# Redesigning a nanobody against a putative Pontibacter endonuclease

The target is a putative endonuclease from Pontibacter: MMQGEPHYFVYIFGDQTHENVEIGVAGDLYKLTHTQAVPGVESKTARLVYYEHYSAESDALHRQEQLTRDSLDHAIYLIESVNPNWLDLSDTLDN

The starting nanobody, numbered sequentially along its chain, is: QVQLVESGGGVVQAGGSLRLSCAASGSGYKFLVMAWYRQAPGNVRRLVAAIHTELHLTNYEDSVRGRFTISRDNAENTVSLQMNSLKPEDTAIYYCNVKALNLDSGDLEDSWGQGTQVTVSS

Co-folded model of the target and the binder:
């Protein structure tokens, strides 16, 4: 049984002001960040600053909804707790 | 609740090596950052090294860079700190720290180990 085949990522894109975030779900973060524009976020200012991996889509969608209901301050706290310098994580992704 | 089990401390001569280990467990949590802190007598607790489980990032205090290596065994949620070329100033109590996402509440919670003594004699 190939259990690792499906991959779902809950991601956060942030801009340089740290005042705007976009939260979404994707199956392929490398593709999202290197070949496609993220809806609602200008590509020039948008950076992948946070993500979480899930093996089940329902878990990722639930998490996305949870994050989207939270305040911007909570999202910033989460980002800074794991990525305090808001590094662009797209360069660290494995394809 | 997150539980941490630390091991690997002890007494070693300067120039020697030690390996610290910390196993984390907790149903309903996703472990995001695993780290080691240390506290020398009369000082505040300071970060030594951190590893980010999802973000492929490691951070080191400048004084240990090149001598210490943090690593994680994904299968067992175990973080290790390999400490080489130990110096007397590395003498401290070393604490395991885990930042864990509570999957039910969405809250990020800190958990701390009880600490393990590392003593480097000259």
């Amino acid at each position: 049984m190939m259990q690792g085949e499906p991959h779902y990522f809950v991601y956060i894109f942030g801009d340089q002001t740290h005042e705007n975030v976009e939260i979404g779900v994707a199956g392929d973060l490398y593709k999202l960040t290197h070949t496609q524009a993220v809806p609602g976020v200008e590509s020039k200012t948008a950076r992948l600053v946070y993500y979480e991996h899930y093996s089940a889509e329902s878990d990722a969608l639930h998490r996305q909804e949870q994050l989207t209901r939270d305040s911007l301050d909570h999202a910033i706290y989460l980002i800074e707790s794991v990525n305090p310098n808001w590094l662009d994580l797209s360069d660290t992704l494995d394809n | 609740q997150v539980q941490l089990v630390e091991s690997g401390g002890g007494v070693v001569q300067a120039g020697g090596s030690l390996r610290l280990s910390c196993a984390a467990s907790g149903s309903g949590y996703k472990f995001l950052v695993m780290a080691w802190y240390r506290q020398a007598p009369g000082n505040v607790r300071r970060l030594v090294a951190a590893i980010h489980t999802e973000l492929h990032l490691t951070n080191y205090e400048d004084s240990v860079r090149g001598r210490f290596t943090i690593s994680r065994d994904n299968a067992e949620n175990t973080v290790s700190l390999q400490m080489n070329s130990l110096k007397p100033e590395d003498t401290a109590i070393y604490y395991c720290n885990v930042k864990a996402l509570n999957l039910d509440s969405g809250d990020l919670e800190d958990s701390w180990g009880q600490g393990t003594q590392v003593t480097v004699s000259s």

Every structure and binding effect here comes from computation, not experiment.

## L32M/E54F

Does L32M/E54F hold the target more tightly? Seemingly not: its predicted grip loosens sharply. In the parent, CDR1's L32 rests against target V82, and the backbone of CDR2's E54 hydrogen-bonds to target Y51. The variant has no reliable modelled pose, so either substitution could be responsible.

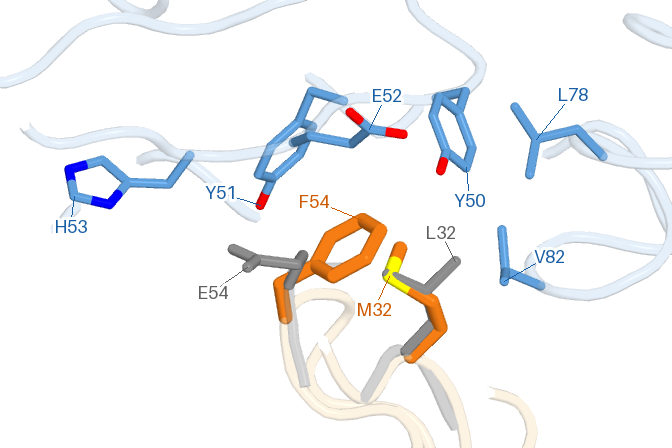
L32M/E54F near target Y51, H53 and V82, with old side chains gray, new ones orange and target residues blue. Dashes in these pictures mark polar contacts in a single prediction; the discussion ignores those that don't recur across predictions.

## E54L/D107S

Is binding predicted to drop with E54L/D107S? Yes, steeply. CDR3's D107 only grazes target H74 in the parent, and the variant's placement is uncertain. Both variants with a hydrophobic residue at binder position 54 fare badly, hinting at a polar preference, though each carries another substitution.

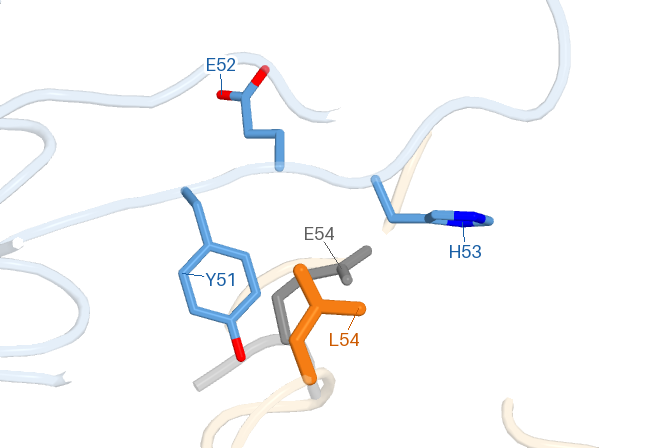
E54L beside target Y51, E52 and H53.

## V33F/L55F

Is V33F/L55F a gain, a loss or neutral? Neutral, by prediction. In CDR2, F55 keeps leucine's contacts with target Y51, V82 and L89, adding Y50 and a backbone hydrogen bond to T92, which binder L57 now also touches. But CDR1's F33 largely gives up valine's contact with target V82, so the effects may cancel.

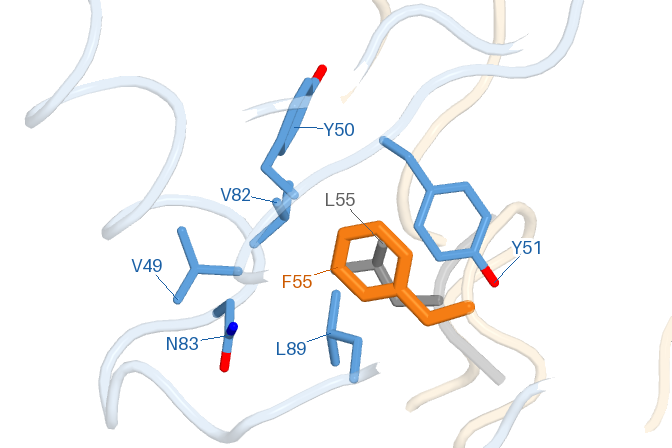
L55F among target Y50, Y51, V82 and L89.

## L57F/G106M

How does L57F/G106M compare with the parent? It is predicted to bind far worse. The parent's L57, in CDR2, leans on target L89, while G106 in CDR3 skims target R63, Q66 and H74. Extra bulk at either site might interfere, but there is no trustworthy pose to check.

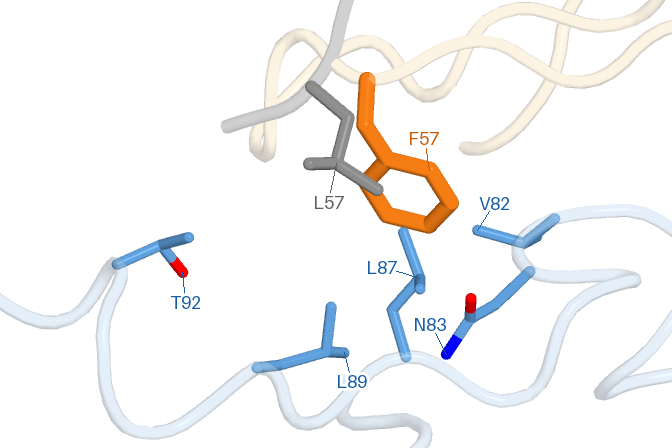
L57F near target N83, L87 and L89.

## G106V/L108V

Is G106V/L108V a worse binder than the parent? Yes, the prediction is weaker. V106 now presses against target H62 and R63, binder residue 108 trades target Y77 for R63, and binder D104 loses its backbone hydrogen bond to target Q66. CDR3 seems to settle into a less favorable arrangement.

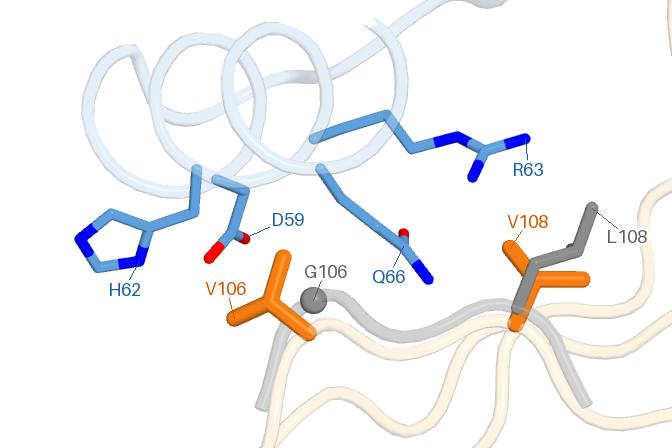
G106V/L108V near target H62, R63 and Q66, with the old binder overlaid on the new pose.

## K30S/S105I

Does binding rise with K30S/S105I? No, it is predicted to fall a long way. The parent's K30, in CDR1, hydrogen-bonds to the backbone of target H53, while CDR3's S105 just brushes target Q66. Serine may be too short to replace lysine, but the pose is unresolved and isoleucine could also contribute.

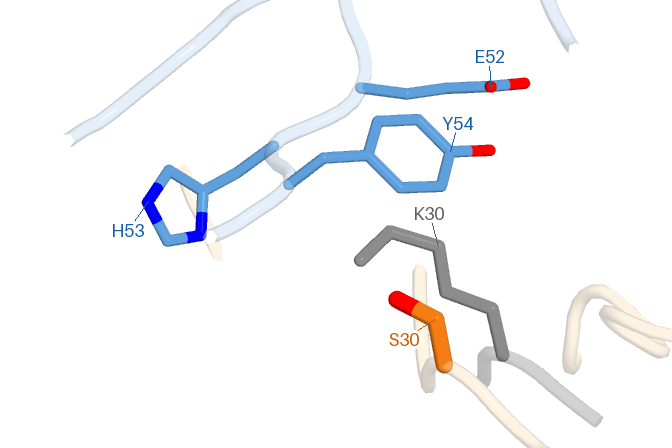
K30S beside target E52, H53 and Y54.

## V33L/L101E

Does V33L/L101E grip more tightly? Apparently not: predicted binding is much weaker. In the parent, V33 meets target V82 and CDR3's L101 lies against target R63. Glutamate might seem a natural partner for arginine, but it sacrifices a nonpolar surface. With no dependable pose, the cause stays open.

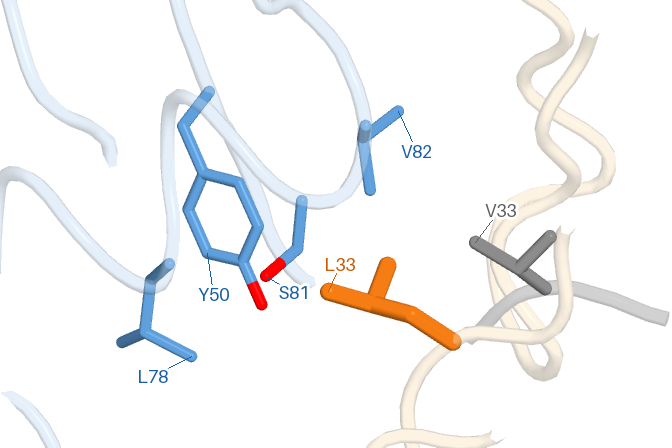
V33L near target L78, S81 and V82.

## S105E/G106E

Would S105E/G106E lower binding? Yes, a drop is predicted. Both original residues lightly touch target Q66, and G106 also skims target R63 and H74. The variant cannot be placed reliably. Adding negative charge to an already acidic loop, or losing glycine's flexibility, may be the cost.

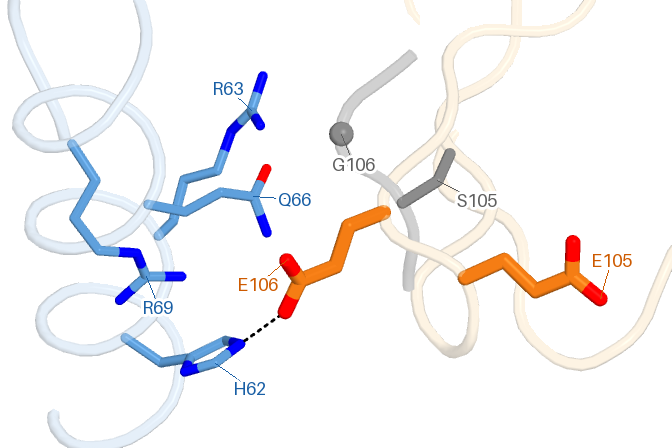
S105E/G106E near target H62, R63, Q66 and R69.

## K30R

Gain, loss or neutral for K30R? The prediction is neutral. Arginine, also long and positive, keeps the bond to target H53's backbone and adds contact with target Y54. Binder L57 gains target N83, but binder H52 loses its hydrogen bond to target V82's backbone, perhaps evening things out.

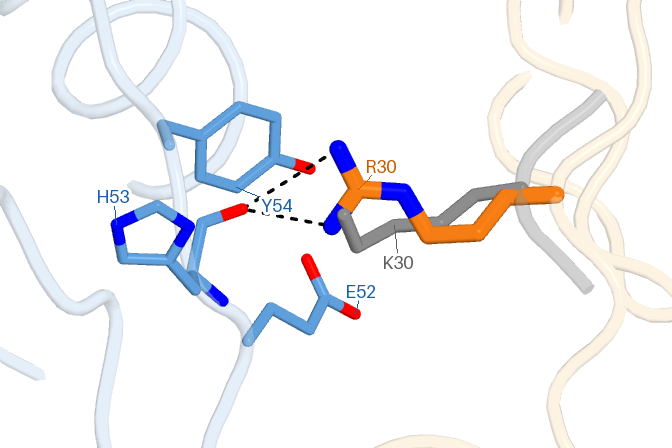
K30R beside target E52, H53 and Y54.

## V33M/L57M

How does V33M/L57M measure up to the parent? It is predicted to bind better and becomes the new parent. M33 only brushes target S81 and V82, where valine sat against V82. M57 retains target L89 and adds N83. Flexible methionines may fit this surface more easily, though neither can take the credit alone.

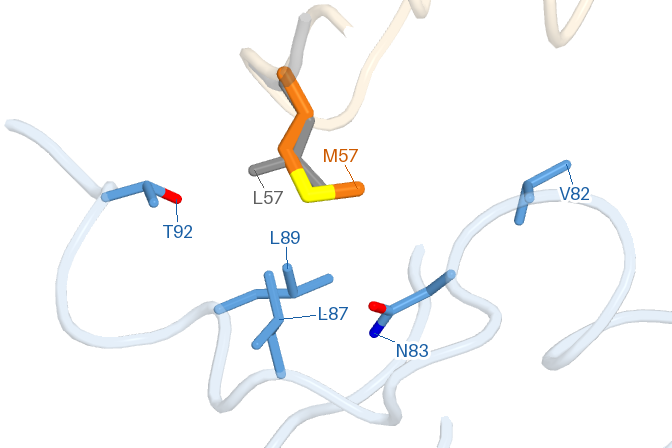
L57M near target N83, L87 and L89.

## K30R/M33V

Is K30R/M33V worse than the new parent? Yes, far worse in the prediction. R30 keeps target H53 and Y54 but loses lysine's contact with target E52, and binder E54 no longer lies against target H53. V33 regains firm contact with target V82. Since K30R was neutral earlier, M33 may matter more than its light contacts suggest, or arginine may suit this parent less.

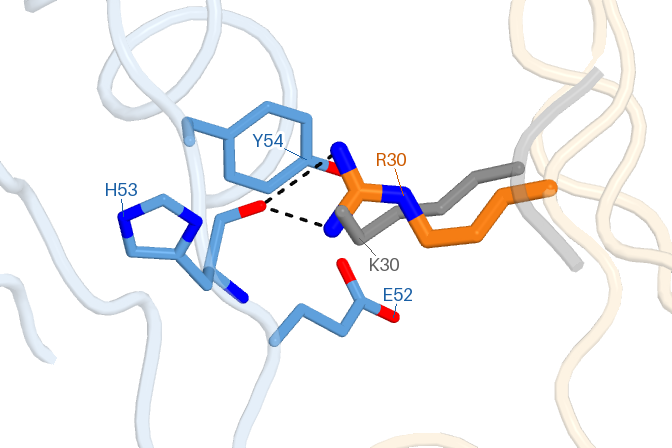
K30R near target E52, H53 and Y54.

## H56N

Does H56N raise binding? No, predicted binding stays about level. Histidine and asparagine at this CDR2 position both just graze target Y51 and T92, so there is probably little to gain or lose. The parent keeps H56.

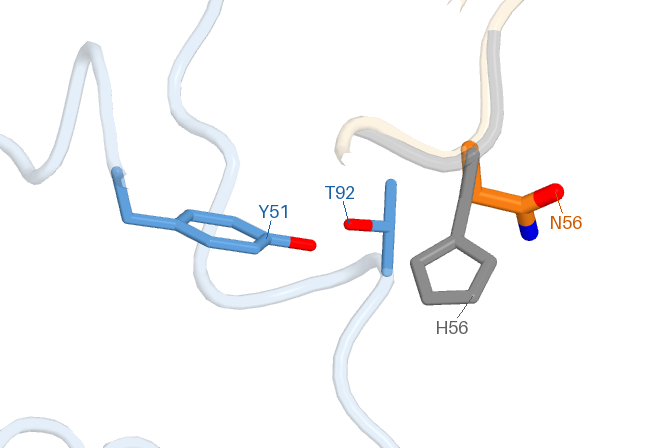
H56N beside target Y51 and T92.

## L101W/L103Q

Does L101W/L103Q tighten the hold? Seemingly not: the predicted hold is far looser. In the parent's CDR3, L101 rests on target R63 and L103 skims target Y54 and Q66. No convincing pose emerges. Replacing L101 has again accompanied a large loss, though again alongside another substitution.

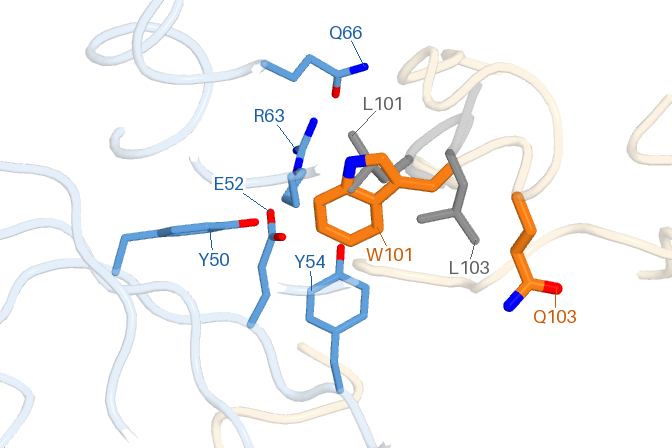
L101W/L103Q near target Y54, R63 and Q66.

## L108F

Is L108F expected to reduce binding? Yes, greatly. The ring keeps leucine's contact with target Y77 and reaches L78 and S81 on the same helix, but binder L55 loses target V82. Extra bulk in CDR3 may shift the nanobody at CDR2's expense.

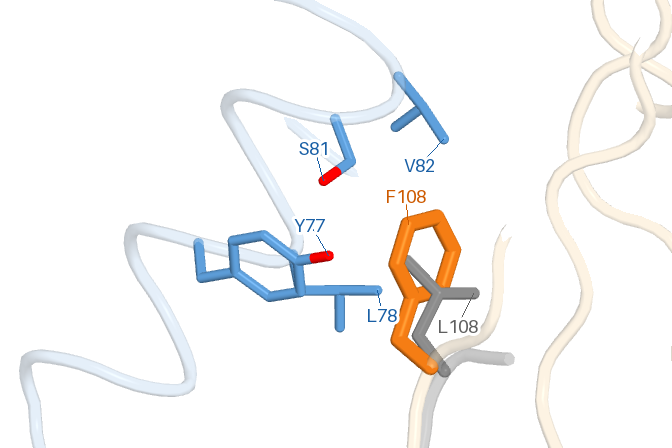
L108F against target Y77, L78, S81 and V82.

## L55F

Is L55F alone a gain, a loss or neutral? A predicted gain, and it is carried forward. Phenylalanine preserves contacts with target Y51, V82 and L89 and adds Y50, plausibly filling this aromatic and aliphatic patch better than leucine. Its earlier pairing with V33F may have masked the benefit, although that parent was different.

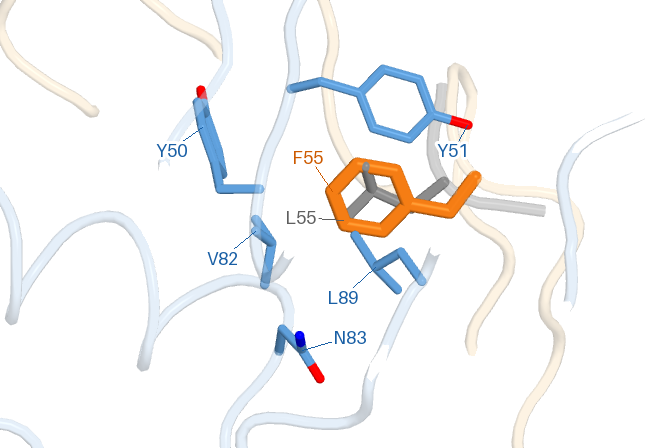
L55F amid target Y50, Y51, V82 and L89.

## E54Q/F55W

How does E54Q/F55W compare with the parent? It is predicted to bind better, so both substitutions stay. W55 keeps phenylalanine's contacts and extends to target T92. Q54 retains glutamate's side-chain bond to target H53's backbone and shifts its own backbone bond from target Y51 to H53. It also touches target E52, where losing a negative charge may ease repulsion.

Elsewhere, binder L103 gains a backbone hydrogen bond to target Q66, and binder L32 leaves target V82. The two substitutions' contributions cannot be separated.

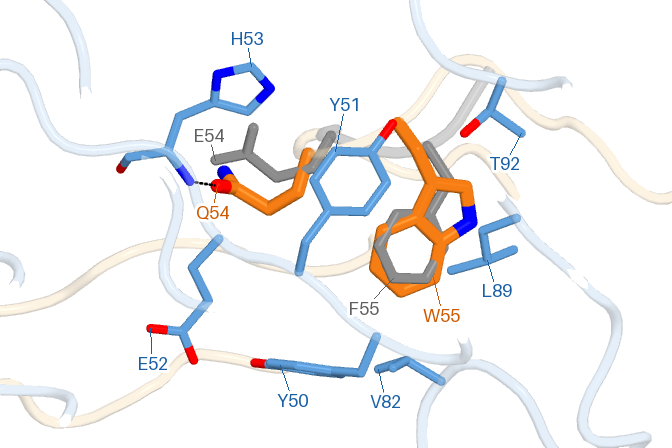
E54Q/F55W near target Y50, Y51, E52, H53 and T92.

## W55Y/H56N

Is W55Y/H56N a poorer binder than the parent? Yes, it is predicted to be. Y55 hydrogen-bonds to target V82's backbone but loses tryptophan's packing against target Y50 and V82, while binder L32 returns to target V82. N56 drops histidine's faint contact with target T92. Because H56N was neutral earlier, the smaller, more polar tyrosine is the likelier cause.

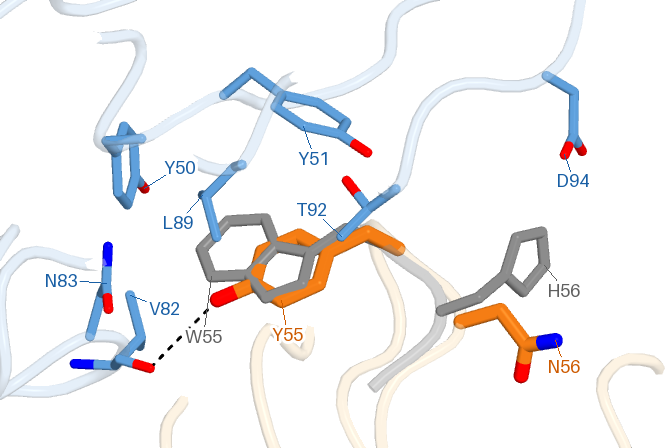
W55Y/H56N near target Y50, Y51, V82, L89 and T92.

## The best design

The best design carries V33M/E54Q/L55W/L57M and is predicted to bind far better than the start, with a confidently modelled interface.

Its sequence is: QVQLVESGGGVVQAGGSLRLSCAASGSGYKFLMMAWYRQAPGNVRRLVAAIHTQWHMTNYEDSVRGRFTISRDNAENTVSLQMNSLKPEDTAIYYCNVKALNLDSGDLEDSWGQGTQVTVSS

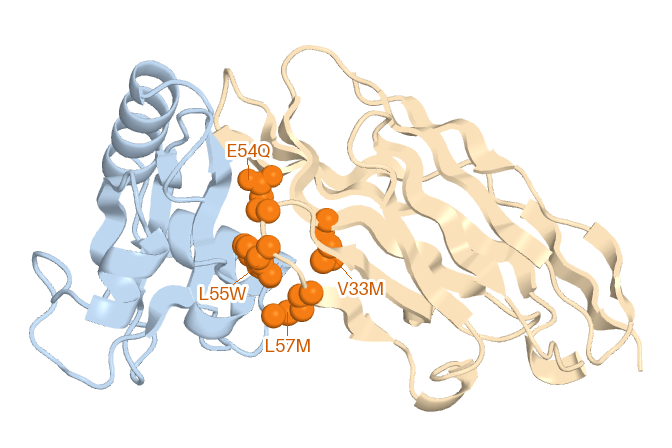
The final complex, with the target pale blue, the binder pale orange and side chains that differ from the start as orange spheres.

## What this target wants

The predictions favor a large aromatic at binder position 55, covering target Y50, Y51, V82, L89 and T92. Phenylalanine improves on leucine, and the best design uses tryptophan. Binder H52 and M33 also meet target V82. Methionines at 33 and 57 are favored as a pair, although M57 has no firm contact in the final model.

Along the target strand containing H53, the predictions favor side chains that can hydrogen-bond to its backbone: binder K30 and Q54. Variants with serine at 30 or a hydrophobic residue at 54 fare poorly, though only paired substitutions support this.

In CDR3, they favor keeping L101 against target R63, L108 against target Y77, and the backbone hydrogen bonds from L103 and D104 to target Q66 and from G106 to target H74. Avoid phenylalanine at 108, and be wary of replacing G106 or adding bulk or acidic residues to this loop: every variant that alters CDR3 is predicted to bind worse.